Side-chain changes in an antibody Fv against HigA

The target was the killer suppression protein HigA from Shewanella.

Target sequence: MEISFSSKELRVICEQQCEADRQLGESVARVLRARLTDLFAVERYDDMPLGNVRIAFIDSEECITIDIKDGVVMCLISGHMNTPRTLAKTIDWAKVSRLKLVYIGTNL

Starting Fv, with heavy and light chains each numbered sequentially: VH: QVQLQESGAEVMKPGASVKISCKATGYNFILHFIEWVKQRPGHGLEWIGEINPLFNSTYYNEKFKGKATFTADTSSNTAYMQLSSLTSEDSAVYYCARGPFYFDYWGQGTTLTVSS VL: DIELTQSPATLSVTPGDSVSLSCRASQSVNNELHWYQQKSHESPRLLIKYATRLHSGIPSRFSGSGSGTDFTLSINSVETEDFGMYFCQQSYSDTLTFGGGTKLEIK

This is the structural model for those sequences.
Amino acid sequence: MEISFSSKELRVICEQQCEADRQLGESVARVLRARLTDLFAVERYDDMPLGNVRIAFIDSEECITIDIKDGVVMCLISGHMNTPRTLAKTIDWAKVSRLKLVYIGTNL
Amino acid sequence: QVQLQESGAEVMKPGASVKISCKATGYNFILHFIEWVKQRPGHGLEWIGEINPLFNSTYYNEKFKGKATFTADTSSNTAYMQLSSLTSEDSAVYYCARGPFYFDYWGQGTTLTVSS
Amino acid sequence: DIELTQSPATLSVTPGDSVSLSCRASQSVNNELHWYQQKSHESPRLLIKYATRLHSGIPSRFSGSGSGTDFTLSINSVETEDFGMYFCQQSYSDTLTFGGGTKLEIK
Repeated sequence: MEISFSSKELRVICEQQCEADRQLGESVARVLRARLTDLFAVERYDDMPLGNVRIAFIDSEECITIDIKDGVVMCLISGHMNTPRTLAKTIDWAKVSRLKLVYIGTNL
Repeated sequence: QVQLQESGAEVMKPGASVKISCKATGYNFILHFIEWVKQRPGHGLEWIGEINPLFNSTYYNEKFKGKATFTADTSSNTAYMQLSSLTSEDSAVYYCARGPFYFDYWGQGTTLTVSS
Repeated sequence: DIELTQSPATLSVTPGDSVSLSCRASQSVNNELHWYQQKSHESPRLLIKYATRLHSGIPSRFSGSGSGTDFTLSINSVETEDFGMYFCQQSYSDTLTFGGGTKLEIK
């Protein structure tokens, strides 16, 4: 899948080992990179092999929540300009190929 | 066909350095980790550590920090492990393998002999 | 580090026998326990991932069970190609570790 970032801070955490290790610790940061690598490799979010991947609602927005380690999670929303939707007007996640990372943390 | 092709056997003197290569074919190189494993008779298998070519990030078993250094060249789909300050304890077969967590494809192994 | 203790060290069997190999962890690894086969002069080959999941292309006579600290690899009706070394490996901790191995040999 294609992954974008909602902030410069999130991009730096995902792209720079030194900064991720400093903010999350080496152990959590290593698993974050494994989850991101899996996300880049899969065609659909439900093809993720690990992370207890689930759909949740945050501030009335559907998001994908993925477990990392030690209670740390990552949350992603649709990265599409025109998000695919079902007849019930929920997100058609089977047709989503682009995600935006909006959160990494423990406060969910 | 996923394949990991390692460089050939090496005979080295104590105190030297060696660089073992692992060329990946048949998959997208940056979408999997490369793991490094040491095997000696009587000592079994030891995990040395890993590199994630996507992020150019490394993680080492504490026992091998300062001994092993990992790099990756995404233009040639090749991972490298350098072993420094060689001793007879470094004589082993070294594998690269595709990770993370479990190792689904393995190189053929590189035999390193360190002798005076 | 999490120590993995494999038993028995050597298991001598006749083709057609069914066998079980044990791997015991020094602390819980949940389901993050994987099994490999290594034949003489060959690289390891992944058999089972996450305690129970048969890897693609592995014959169904291989199976895995267990969780936490106590894990078993089972081979139903051993074939001549199955003789060799078997290793367990955990990925629960930050430092990945292997068991000492079990040699499966012909009686």

All structures and binding outcomes here are computed predictions, with no affinity measurements behind them.

The first variant had isoleucine in place of heavy Phe55 and aspartate in place of heavy Tyr59, both in CDR-H2. Phe55 had rested against the target's Cys14, Arg33 and Leu36, and Tyr59 against its Glu26 and Arg30. Carrying these changes, the Fv was predicted to bind far more weakly than the starting design, which remained the reference. No reliable binding pose emerged. Losing both rings probably removed much packing surface, and the aspartate may have been repelled by Glu26.

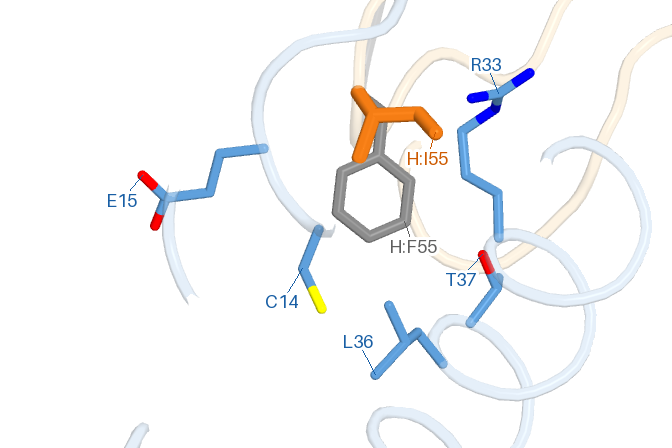
Isoleucine in place of heavy Phe55, overlaid on the earlier pose near target Cys14, Arg33 and Leu36, with the old side chain gray, the new one orange and target residues blue. These views use one predicted model apiece and draw its polar contacts as dashes; the text goes by what most predictions agree on, which may be fewer bonds.

The next variant had tyrosine in place of heavy Thr58, a CDR-H2 residue whose backbone was hydrogen-bonded to target Gln17. The model indicated essentially unaltered binding, and the reference stayed. The bond persisted, as one made by the main chain can when the side chain is swapped.

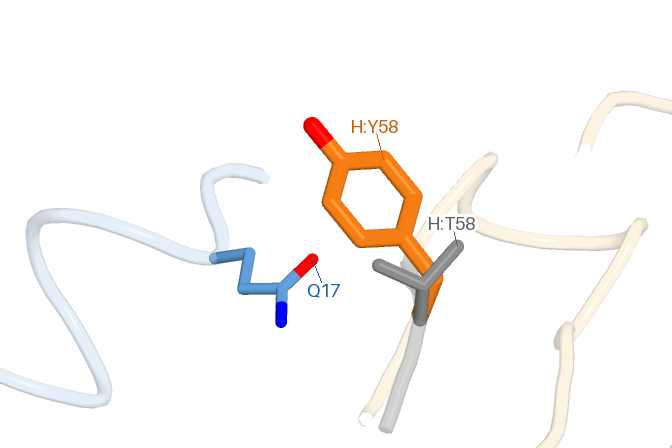
Tyrosine in place of heavy Thr58, with target Gln17.

Serine was then tried in place of light Asn30, which sat in CDR-L1 without any lasting target contact. This appeared to have little effect on predicted binding and was not kept. Serine made no lasting contact either.

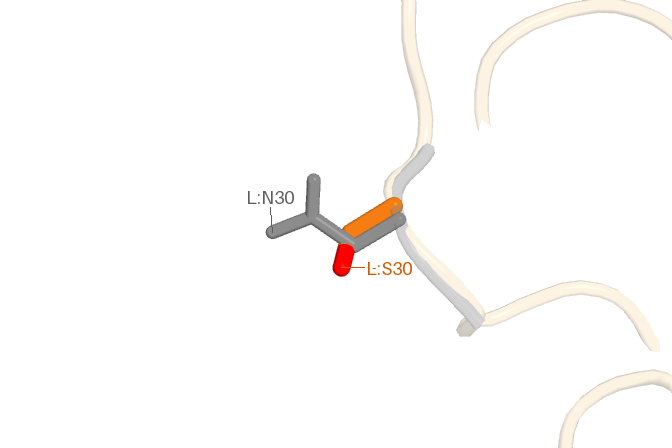
Serine in place of light Asn30, with no target residue close enough to show.

Another variant put isoleucine in place of heavy Thr58, the backbone partner of target Gln17. With it, the Fv was expected to bind about as well as the reference, which stood. The backbone bond survived again. Heavy Phe33 also reached target Arg33, and the backbone of light Tyr92 bonded to target Lys69, without evident benefit.

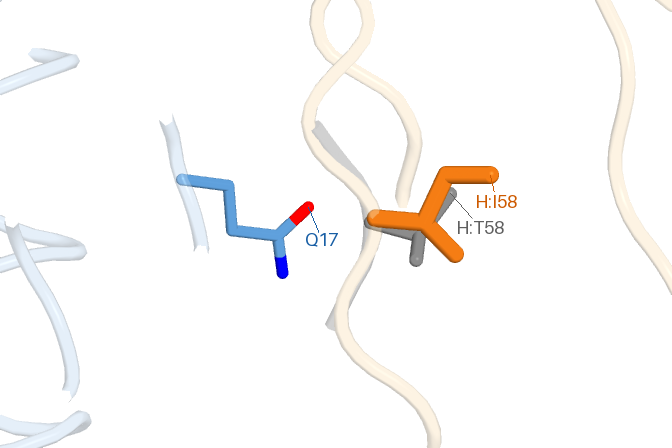
Isoleucine in place of heavy Thr58, with target Gln17.

Tryptophan in place of heavy Phe33, in CDR-H1, came together with tyrosine in place of heavy Phe55. The former ring had lain on target Ala34, the latter on Cys14, Arg33 and Leu36. The model reported severely impaired binding, and the pair was dropped. The Fv could not be placed with confidence. Either the larger indole or the added hydroxyl may have crowded a close fit against the target's helices.

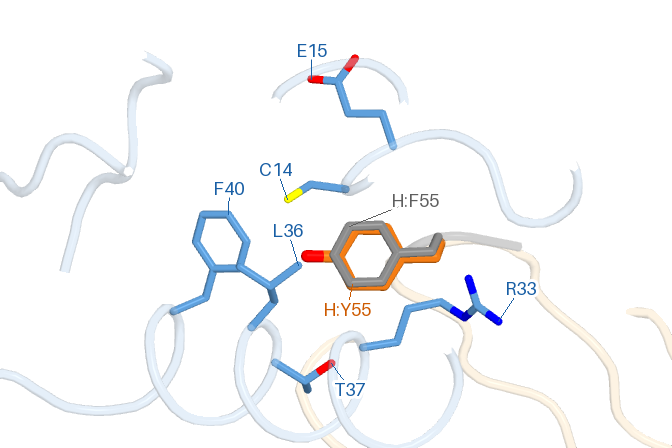
Tyrosine in place of heavy Phe55, near target Cys14, Arg33 and Leu36.

Next came arginine in place of heavy Glu50 and phenylalanine in place of light Leu96. Glu50, in CDR-H2, had formed a salt bridge with target Arg30, which Leu96 of CDR-L3 only grazed. The pair appeared to cut predicted binding sharply and was discarded. No dependable pose was found. Facing Arg30 with another positive charge was a likely cause, though the bulkier phenylalanine could have contributed.

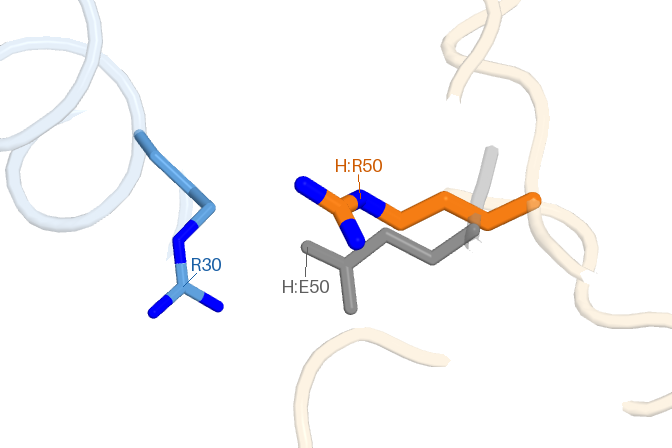
Arginine in place of heavy Glu50, with target Arg30.

Leucine in place of heavy Phe33 was combined with aspartate in place of heavy Asn52. Phe33 had covered target Ala34, while Asn52, in CDR-H2, had hydrogen-bonded to Thr37. This Fv was predicted to be a much weaker binder, so the reference held. Its pose was uncertain. Leucine offers less flat surface than a ring, and partly burying an aspartate costs hydration, so either could have been responsible.

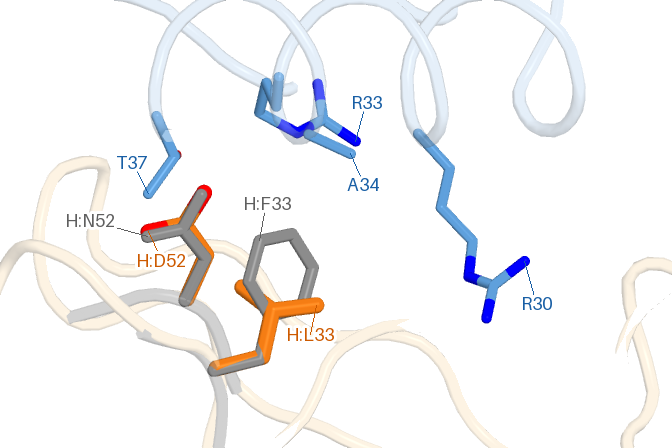
Leucine and aspartate in place of heavy Phe33 and Asn52, overlaid on the earlier pose near target Arg30, Arg33, Ala34 and Thr37.

Leucine then went in place of both heavy Asn52, the hydrogen-bond partner of target Thr37, and light Tyr50, a CDR-L2 residue lying against the target's Leu50. The model indicated improved binding, and this variant became the reference. Heavy Leu52 packed against target Arg33 and Thr37, and light Leu50 kept the tyrosine's contact. Heavy Phe33 gained Arg33, while heavy Leu31, Leu54 and Phe55 each lost some packing. Threonine's methyl group and arginine's carbon stem can suit a nonpolar neighbor, which may explain the gain, but neither leucine was tested alone.

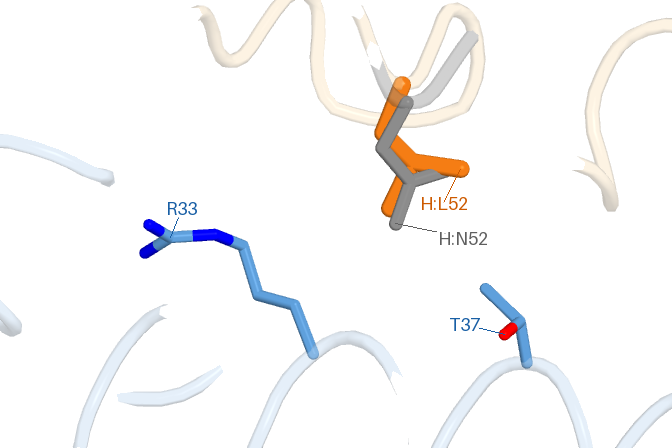
Leucine in place of heavy Asn52, with target Arg33 and Thr37.

The following variant had arginine in place of heavy Phe55 and tryptophan in place of heavy Phe101. Phe55 had by now been touching target Cys14, Glu15 and Arg33, and Phe101, in CDR-H3, Ala34 and Leu50. The pair appeared to strengthen predicted binding and was carried forward as the new reference. Arg55 formed a salt bridge with Glu15. Trp101 retained the old packing and added a hydrogen bond to target Asp38, something an indole NH can offer and phenylalanine cannot. The light chain gained contacts with target Pro49 and Leu50, while heavy Glu50, Leu52 and Leu54 lost some packing. Either new polar interaction could have accounted for the result.

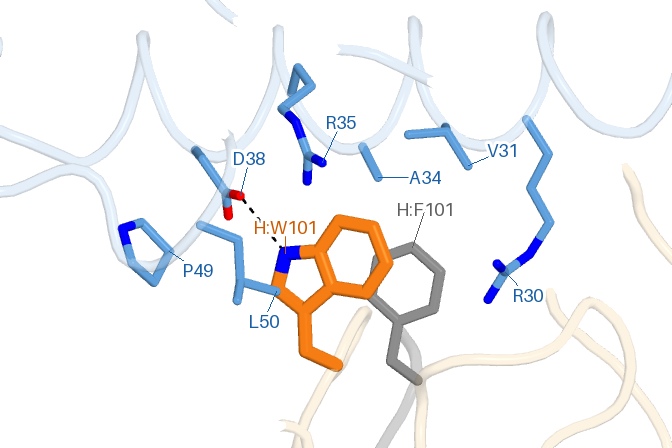
Tryptophan in place of heavy Phe101, near target Ala34, Arg35, Asp38 and Leu50.

Arginine in place of heavy Ser57 was paired with leucine in place of heavy Thr58. Ser57, in CDR-H2, had nestled against target Gln17 and Arg33, and Thr58 had made its backbone bond to Gln17. Carrying both, the Fv was expected to bind far more weakly, and the reference stayed. No convincing pose was obtained. Since position 58 had accepted large residues, suspicion fell on the long, positive arginine beside Arg33.

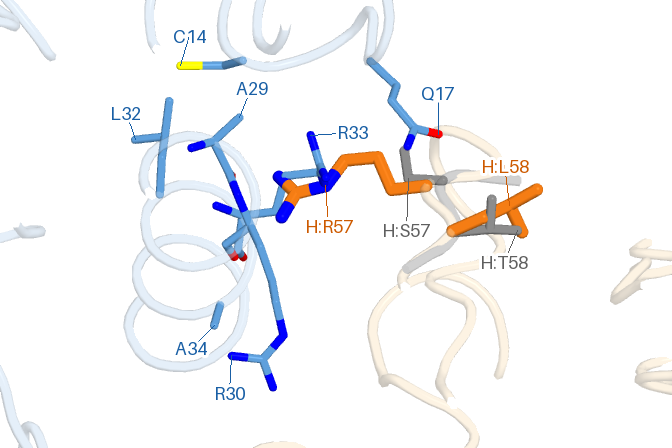
Arginine and leucine in place of heavy Ser57 and Thr58, overlaid on the earlier pose near target Gln17, Arg30 and Arg33.

Arginine in place of heavy Ser57, the neighbor of target Gln17 and Arg33, was also tried with aspartate in place of heavy Glu50, the salt-bridge partner of target Arg30. The model showed greatly impaired binding, and neither change was kept. The pose was again unreliable. Arg57 was common to this variant and the previous one, although the shorter aspartate might also have struggled to reach Arg30.

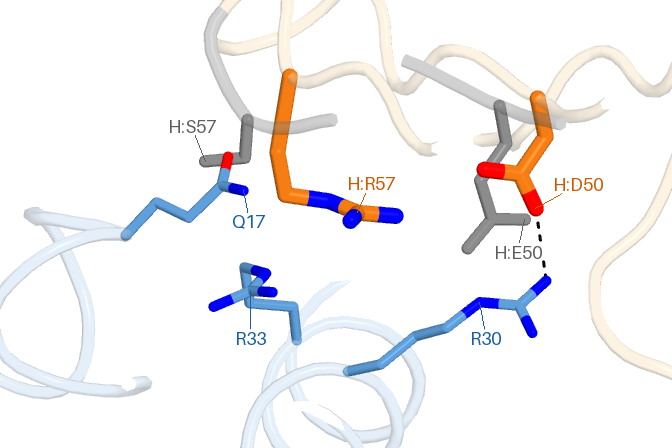
Arginine and aspartate in place of heavy Ser57 and Glu50, with target Gln17, Arg30 and Arg33.

Phenylalanine was then put back in place of heavy Arg55, which had formed a salt bridge with target Glu15. This appeared to improve predicted binding, making the variant the reference. The ring packed against Cys14, Glu15 and Arg33. Heavy Leu54 regained target Phe40, heavy Ser57 hydrogen-bonded to Arg33, and heavy framework residue Lys65 paired with Glu26. Broad packing seemed worth more here than the salt bridge. The reversal also isolated Trp101 as the helpful member of the earlier pair.

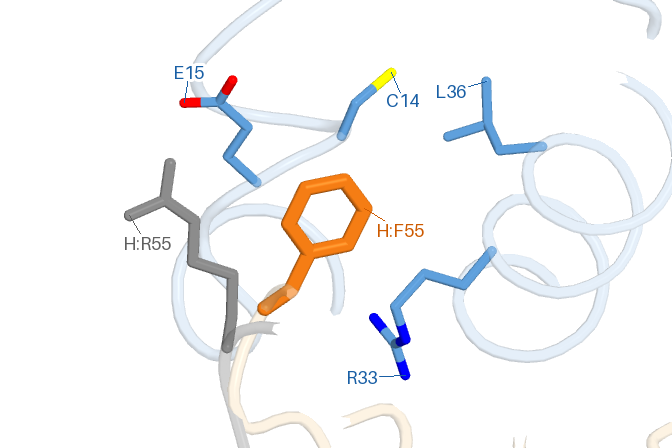
Phenylalanine in place of heavy Arg55, with target Cys14, Glu15, Arg33 and Leu36.

Glycine in place of heavy Thr58 came with serine in place of heavy Pro100. Thr58 had bonded through its backbone to target Gln17, and Pro100, in CDR-H3, had rested on Ala34. This Fv was predicted to bind more weakly than the reference and was set aside. Gly58 kept the bond, and Ser100 traded the Ala34 contact for a backbone bond to target Arg30, while heavy Ser57 lost its bond to Arg33. Both changes add flexibility, which may have loosened the loops.

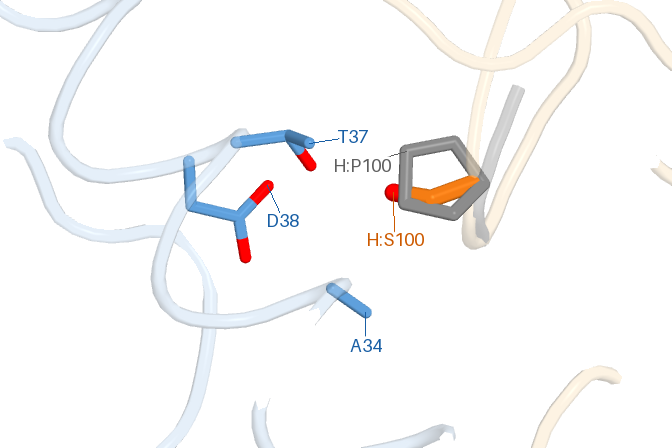
Serine in place of heavy Pro100, near target Ala34, Thr37 and Asp38.

Isoleucine was tried in place of light Leu50, which had touched the target's Pro49 and Leu50. The model indicated about the same binding, and leucine was retained. Isoleucine kept only the Pro49 contact, suggesting that this loop of the target did not demand an exact fit.

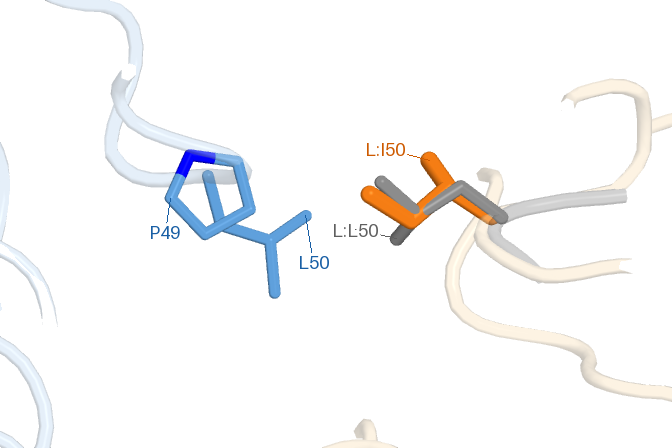
Isoleucine in place of light Leu50, with target Pro49 and Leu50.

Glutamate then went in place of light Asn31, a CDR-L1 residue that just brushed target Leu50. It appeared to make little difference to predicted binding and was not adopted. The longer side chain packed against Leu50, but heavy Lys65 lost its salt bridge to target Glu26, perhaps offsetting any gain.

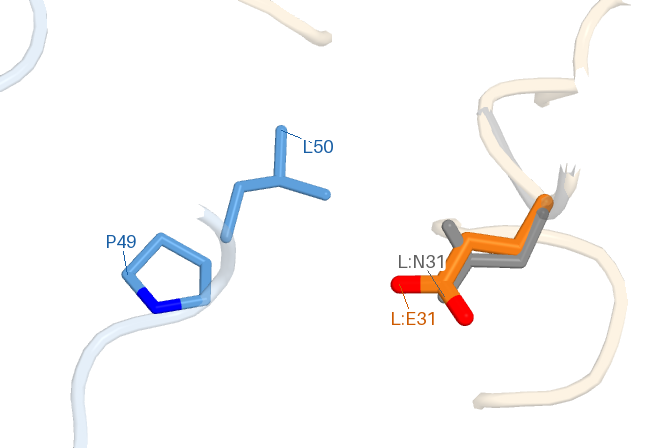
Glutamate in place of light Asn31, with target Pro49 and Leu50.

Leucine was put in place of both heavy Phe33, which had spanned target Arg33, Ala34 and Thr37, and heavy Pro100, which had also met Ala34. With these, the Fv was expected to be a far weaker binder, and the reference stood. Leu33 only skimmed Thr37, and Leu100 packed on Thr37 instead of Ala34. Heavy Leu52 lost Thr37, while heavy Phe55 and Ser57 lost contacts with Arg33. The ring and the proline may together have seated the loops on this helix.

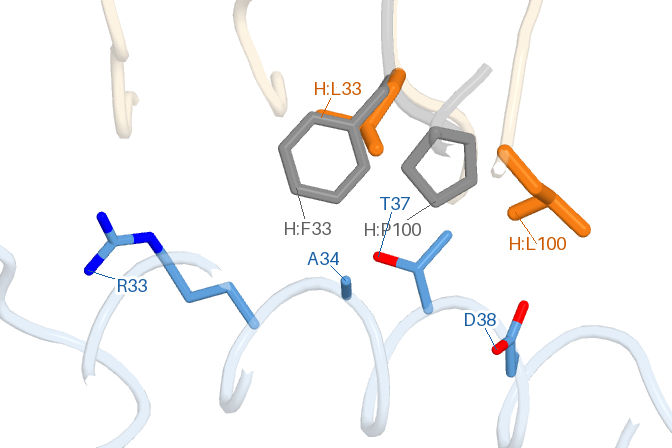
Leucines in place of heavy Phe33 and Pro100, near target Arg33, Ala34, Thr37 and Asp38.

Lysine in place of heavy Thr58, the backbone partner of target Gln17, was combined with methionine in place of heavy Tyr102, a CDR-H3 residue that lightly touched target Pro49. The model reported greatly impaired binding, and the reference was kept. The Gln17 bond remained, but Met102 made no lasting contact. Heavy Tyr59 and Lys65 lost target Glu26, heavy Trp101 shifted from Arg35 to Val31, and heavy Leu52 gained Arg33. These shifts did not clearly explain so large a drop. Tyr102 may have supported its loop, or the lysine may have been unwelcome near the target's arginines.

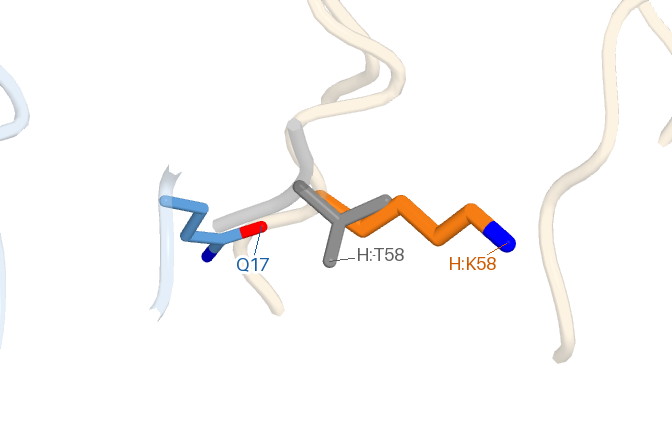
Lysine in place of heavy Thr58, with target Gln17.

The best design overall was the variant that restored heavy Phe55. It had leucine in place of heavy Asn52 and light Tyr50, and tryptophan in place of heavy Phe101. It was predicted to bind far better than the starting Fv, with a confidently modelled interface.

Final sequence: VH: QVQLQESGAEVMKPGASVKISCKATGYNFILHFIEWVKQRPGHGLEWIGEILPLFNSTYYNEKFKGKATFTADTSSNTAYMQLSSLTSEDSAVYYCARGPWYFDYWGQGTTLTVSS VL: DIELTQSPATLSVTPGDSVSLSCRASQSVNNELHWYQQKSHESPRLLIKLATRLHSGIPSRFSGSGSGTDFTLSINSVETEDFGMYFCQQSYSDTLTFGGGTKLEIK

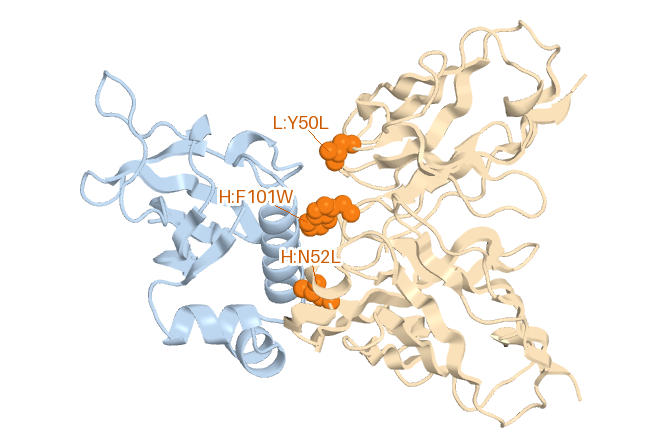
The final complex, with the target pale blue, the Fv pale orange and side chains that differ from the start as orange spheres.

The predictions favored heavy-chain packing along the target helix running from Glu26 to Phe40. The best-supported choices were heavy Trp101, which covered Ala34 and bonded to Asp38, and heavy Phe55, which lay against Cys14, Glu15 and Arg33. Evidence from paired changes also favored a ring at heavy 33, proline at heavy 100, leucine at heavy 52 against Thr37, glutamate at heavy 50 facing Arg30, a small serine at heavy 57 beside Arg33, and tyrosines at heavy 59 and 102. Light 50 accepted either leucine or isoleucine against the target's Pro49 loop, while light Asp94, never varied, held Ser27 and Lys69. Heavy 58 bound through its backbone and, like light 30 and 31, gained nothing from the single changes tried. The predictions argued against arginine at heavy 50 or 57, where it faced the target's own arginines, against replacing heavy Phe33 or Pro100, and against trading the Phe55 ring for a salt bridge.